Design review of an antibody Fv against an integron gene cassette protein

A tyrosine followed by two histidines on a strand marked the centre of the site on this bacterial integron gene cassette protein. Structures and changes in binding were all computed, and none was measured.

Target: MITKIKAPVSVISVYDHKKRVFRPSAVIWEGRRYKIVKLGYHHAFRTGKTFFHVFSAASETVYFKLVLNTDNLSWEVEEISDGQAD

Starting Fv: VH: QVQLQESGPGLVKPSETLSLTCTVSGGSISSSGVLWGWIRQPPGKGLEWIGSILSSGFTNYNPSLKSRVTISVDTSKNQFSLKMNSMTAADTAVYYCARSLGSDGLGYVDLRYVSFAYWGQGTLVTVSS VL: QSALTQPPSVSGAPGQRVAISCTGSSANIGDSGYVHWYQQLPRTAPKLLIYGNDERPSGVPDRFSGSQSGTSASLVITGLQPEDEADYFCQSFDGGIEAGVFGTGTKVTVL

Numbering runs sequentially along each chain. HC and LC mark the antibody's heavy and light chains, and residues without a chain label belong to the target.

In the starting design, which was the first baseline, HC CDR-H2 gathered around Tyr41, while HC CDR-H3 made backbone hydrogen bonds to Gly40 and His42. LC Asp31 and LC Glu98 formed salt bridges with Arg46 and Lys65, respectively.

In the first candidate, HC Ser103Asp, the predicted hold on the target was stronger. Neither side chain at this CDR-H3 position made steady contact, and HC Asp110 lost its hydrogen bond to His42, so the contacts did not explain the gain. The candidate became the baseline.

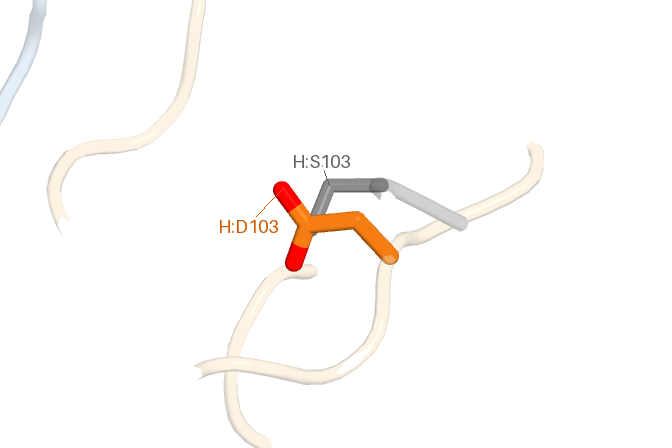
HC Ser103Asp is shown with the old side chain in gray and the new in orange, with no target residue (blue in these close-ups) near enough to draw. The close-ups each come from a single predicted structure, whose polar contacts are dashed; a bond that most other predictions lack is treated as absent in the text.

The candidate combining HC Ile53Leu, HC Asp110Tyr and LC Glu98Tyr was predicted to perform far worse than the baseline. It could not be placed reliably and was dropped. The two HC residues had only grazed the target, whereas LC Glu98 had hydrogen-bonded to His43 and paired with Lys65. Losing that charge was a plausible cause, though it was not tested alone.

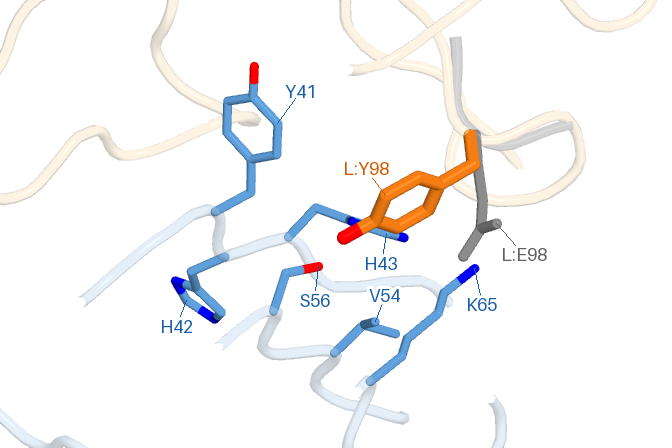
LC Glu98Tyr is overlaid on the baseline pose near His43 and Lys65.

With HC Leu54Pro and HC Phe58Tyr, binding would probably have been severely compromised. No dependable pose emerged, and the baseline stood. HC Leu54 had rested on Gly40 and Tyr41, and HC Phe58 had nestled among Lys38 to Tyr41, Ser56 to Ala58 and Tyr63. Proline may have distorted CDR-H2, or the added hydroxyl may have fitted poorly in such close quarters.

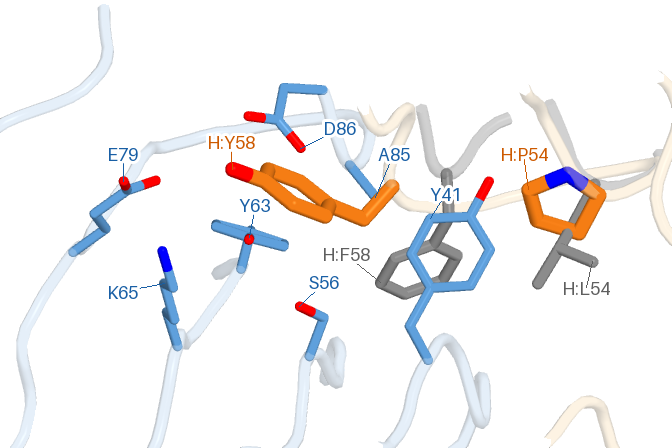
HC Leu54Pro and HC Phe58Tyr are overlaid on the baseline pose near Tyr41, Ser56 and Tyr63.

The modelled interaction between the target and the LC Gly30Glu candidate was essentially unaffected. The CDR-L1 glycine had made no steady contact, while the glutamate formed a salt bridge with Arg46, and LC Asp31 settled against the same arginine. Another acid perhaps added little where one was already paired. The substitution was not kept at this stage.

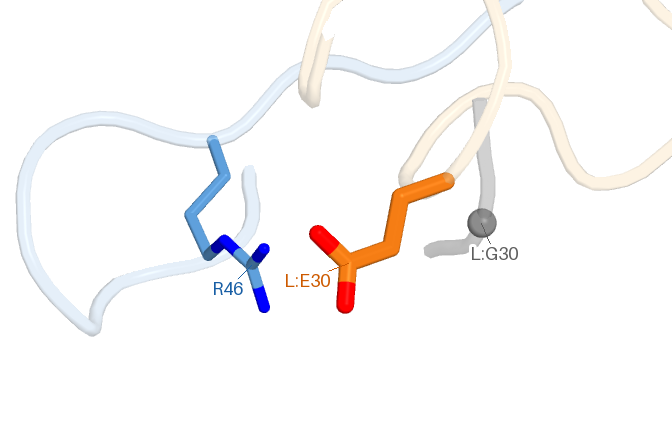
LC Gly30Glu is shown with Arg46.

In the LC Ser32Gly candidate, the computed hold was weaker. The serine had brushed Ala44, Phe45, Arg46 and Phe51, but glycine reached only Ala44. Farther away, HC Leu106 left Lys19 and HC Tyr108 lost a hydrogen bond to the Pro24 backbone. A more flexible CDR-L1 may have shifted the whole fit. The serine stayed.

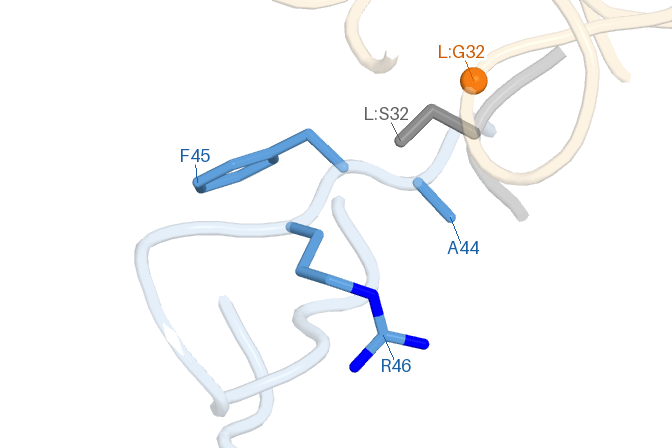
LC Ser32Gly is shown with Ala44, Phe45 and Arg46.

The candidate carrying HC Ser56Pro, HC Asp110Glu and LC Gly30Glu performed better than the baseline in the prediction. HC Glu110 lay against His42 and hydrogen-bonded to it, where the shorter aspartate had only skimmed it. HC position 56 traded light contact with Lys38 for light contact with Tyr63, and LC Glu30 again paired with Arg46. HC Ser55 gained a hydrogen bond to Lys38 and HC Leu111 reached His43, although some contacts with Tyr41 loosened. LC Gly30Glu had been neutral alone, which pointed toward the HC substitutions without separating them. All three were carried forward.

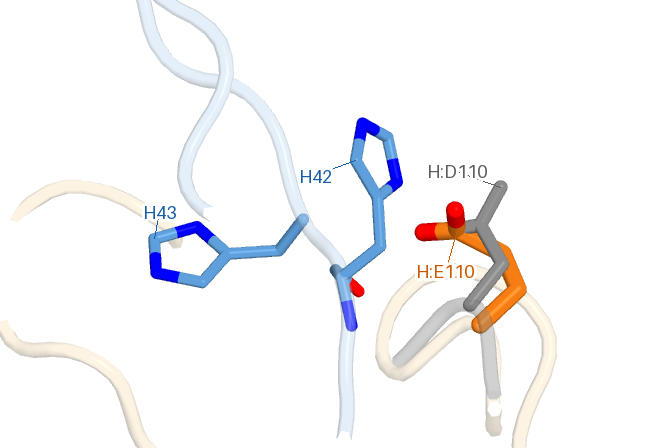
HC Asp110Glu is shown with His42 and His43.

Introducing HC Val109Ser, HC Glu110Trp and HC Leu111Tyr would probably have damaged binding greatly. The candidate had no trustworthy pose and was discarded. This CDR-H3 stretch had supplied the backbone hydrogen bonds to Gly40 and His42, with HC Leu111 lying against Tyr41 and His43. Serine favors a strand less than valine does, and two large rings may have crowded the pairing.

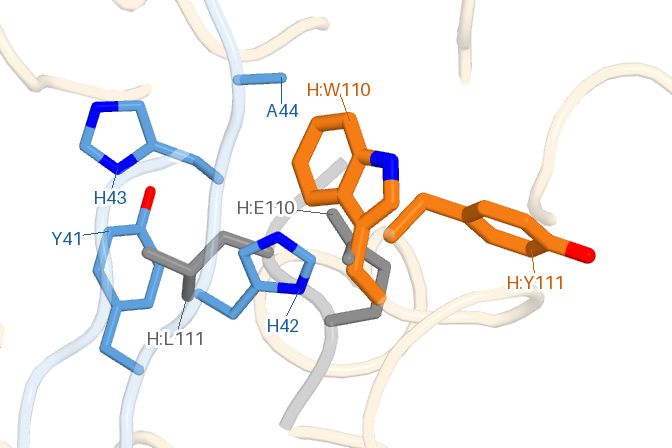
HC Glu110Trp and HC Leu111Tyr are shown with Tyr41, His42, His43 and Ala44.

The predicted interaction suffered badly in the candidate with HC Tyr108Arg and LC Asp31Ala. Its position on the target was uncertain, and neither substitution was kept. HC Tyr108 had covered Leu39, His42 and Phe55, a largely nonpolar patch that seemed ill suited to arginine. Alanine also removed the charge with which LC Asp31 had engaged Arg46. Either loss could have contributed.

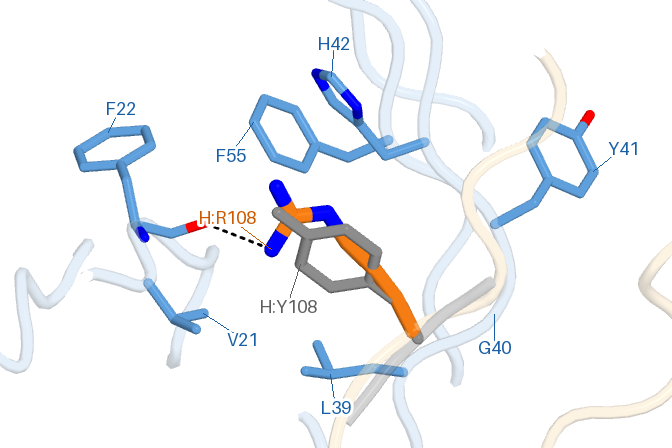
HC Tyr108Arg is shown with Leu39, His42 and Phe55.

In the candidate with HC Tyr108Thr, HC Val109Asn and LC Phe93Asn, the expected hold was much weaker. No convincing complex formed, so the baseline remained. Small polar residues had replaced the ring over Leu39 and Phe55, the valine in the paired backbone, and the CDR-L3 ring against His43. Together they probably gave up too much nonpolar surface.

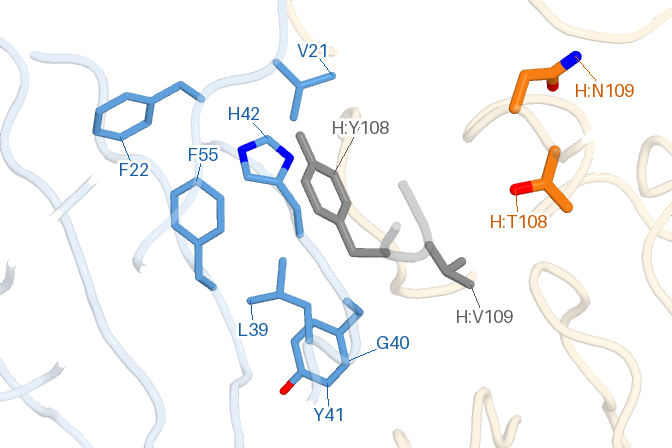
HC Tyr108Thr and HC Val109Asn are overlaid on the baseline pose near Leu39, Gly40, His42 and Phe55.

The HC Gly105Asn, HC Leu111Glu and LC Asp31Tyr candidate was computed to fall far short of the baseline. It too lacked a reliable pose and was set aside. HC Gly105 had made no steady contact, but the other substitutions put a charge where leucine had met Tyr41 and His43 and removed an acid from Arg46. Their separate costs were unknown.

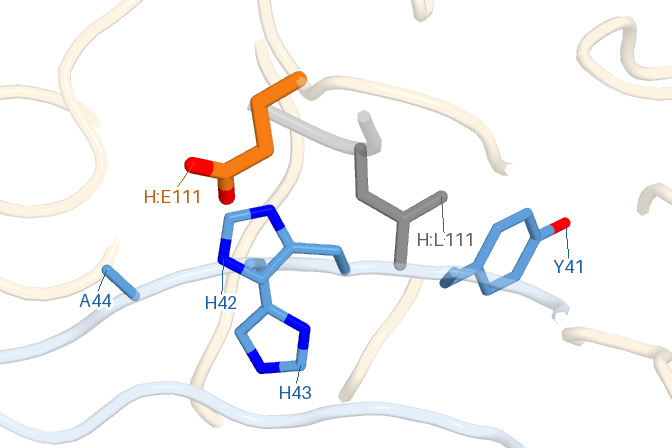
HC Leu111Glu is shown with Tyr41, His42, His43 and Ala44.

With LC Asp31Phe alone, binding would probably have been compromised. The ring spread across Ala44, Phe45, Arg46 and Phe51, and LC Ser26 gained a hydrogen bond to Arg46. However, the aspartate's salt bridge disappeared and HC Tyr108 came away from Phe55. Broader packing apparently did not make up for the lost charge pair, and the aspartate was retained.

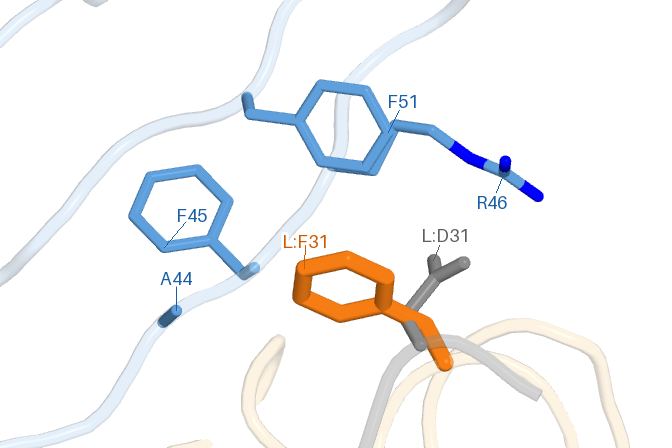
LC Asp31Phe is shown with Ala44, Phe45, Arg46 and Phe51.

The modelled interaction benefited in the HC Gly107Pro candidate. Glycine had just reached Leu39, whereas proline sat against both Val21 and Leu39. Its ring likely filled a nonpolar gap beside HC Tyr108 and may also have stiffened CDR-H3. This became the baseline.

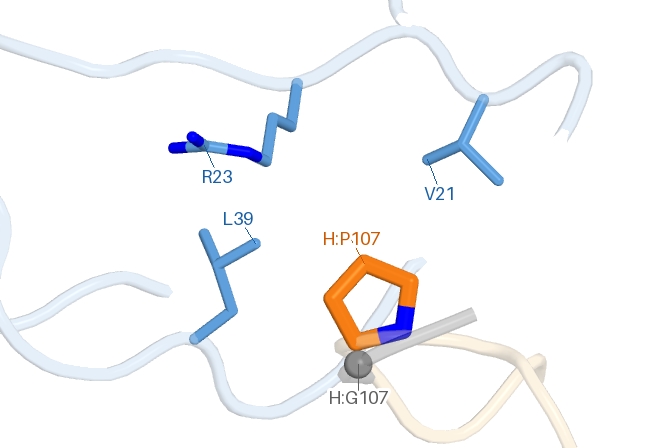
HC Gly107Pro is shown with Val21, Arg23 and Leu39.

In the candidate with LC Gly96Arg and LC Gly100Leu, the predicted hold was stronger. LC Arg96 lightly touched Phe45 and Arg46, where glycine had grazed only Phe45, and LC position 100 made no steady contact in either form. HC Arg112 left His43, and LC Glu98 was no longer close to the like-charged Glu78. Relief of that repulsion or a firmer CDR-L3 might have helped, but the contacts offered no clear explanation. Both substitutions were kept.

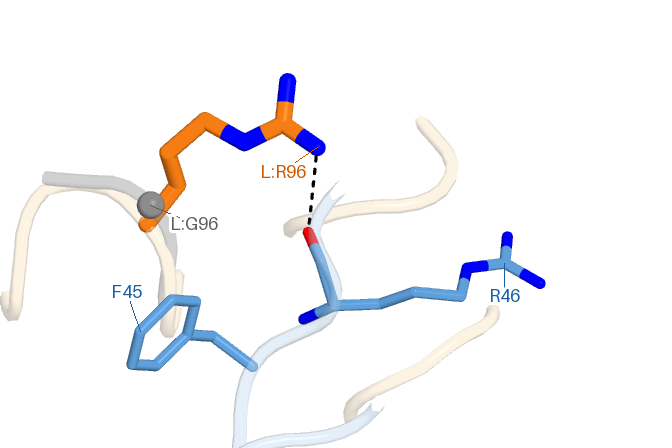
LC Gly96Arg is shown with Phe45 and Arg46.

The candidate with HC Pro56Thr, HC Glu110Asp and LC Arg96Gly was predicted to perform far worse than the baseline. HC Pro56 had by then formed a backbone hydrogen bond to Tyr63, which threonine lost. HC Ser55 also released Lys38, and HC Phe58 left Ala58. LC Gly96 made no steady contact, while HC Asp110 preserved the glutamate's contacts with His42. The visible losses thus centred on CDR-H2, although no single substitution could be blamed. The baseline stood.

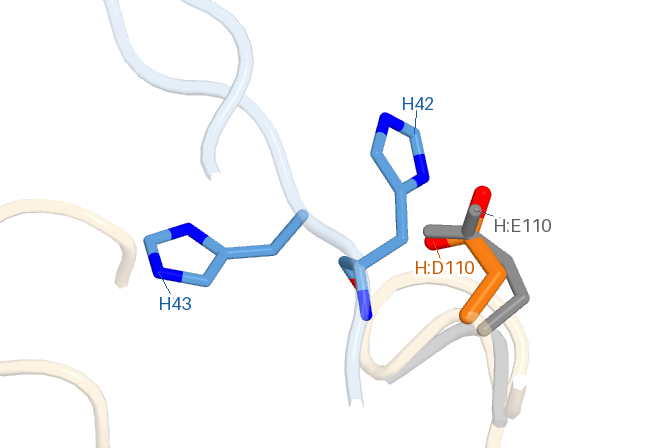
HC Glu110Asp is shown with His42 and His43.

With HC Thr59Ile, HC Pro107Leu and HC Tyr108His, binding would probably have been greatly reduced. The candidate could not be positioned with confidence and was dropped. HC Thr59 had only brushed Tyr41, but HC Pro107 had rested on Val21, Arg23 and Leu39. Exchanging its rigid ring, while making the neighbouring aromatic smaller and more polar, may have undone the fit around Leu39.

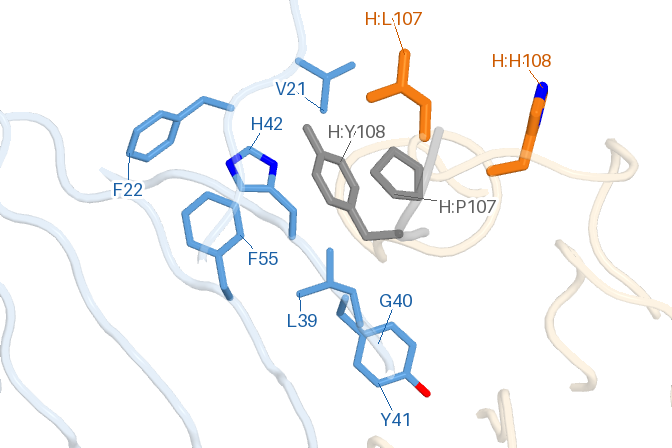
HC Pro107Leu and HC Tyr108His are overlaid on the baseline pose near Val21, Leu39, His42 and Phe55.

The best design overall carried HC Ser56Pro, Ser103Asp, Gly107Pro and Asp110Glu, with LC Gly30Glu, Gly96Arg and Gly100Leu. It was predicted to bind far better than the starting Fv, with a confidently modelled interface.

Final Fv: VH: QVQLQESGPGLVKPSETLSLTCTVSGGSISSSGVLWGWIRQPPGKGLEWIGSILSPGFTNYNPSLKSRVTISVDTSKNQFSLKMNSMTAADTAVYYCARSLGDDGLPYVELRYVSFAYWGQGTLVTVSS VL: QSALTQPPSVSGAPGQRVAISCTGSSANIEDSGYVHWYQQLPRTAPKLLIYGNDERPSGVPDRFSGSQSGTSASLVITGLQPEDEADYFCQSFDGRIEALVFGTGTKVTVL

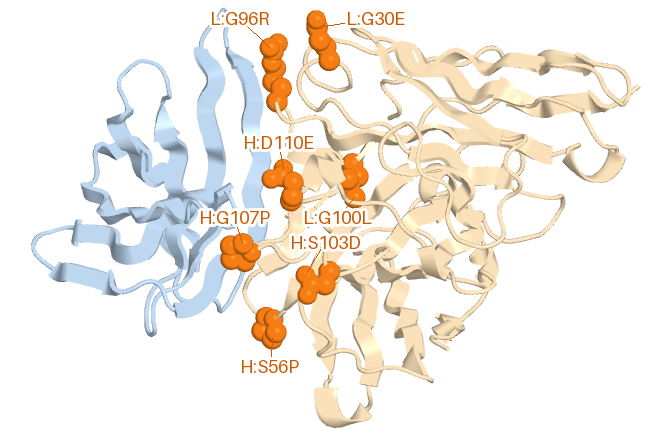
The final complex is shown with the target in pale blue, the binder in pale orange and the side chains that differ from the start as orange spheres.

The predictions favored a binder that paired its backbone with Gly40 and His42 through HC Val109 and HC Leu111, and surrounded Tyr41 with nonpolar side chains, including HC Leu54 and HC Phe58. They favored proline at HC 107 against Val21 and Leu39, tyrosine at HC 108 over Leu39 and Phe55, and aspartate at LC 31 for Arg46. The best design also kept LC Phe93 on His43, LC Glu98 by Lys65, an acid at HC 110 for His42 and HC Pro56 by Tyr63, though none of these was tested alone.

Replacing LC Asp31 with phenylalanine or LC Ser32 with glycine was disfavored, and a second acid near Arg46 brought no predicted gain by itself. Combinations that put bulky rings into the paired CDR-H3 stretch, replaced HC Tyr108 or made the nonpolar contact residues polar all fared very poorly in the models, though the evidence applied to those combinations rather than to each substitution.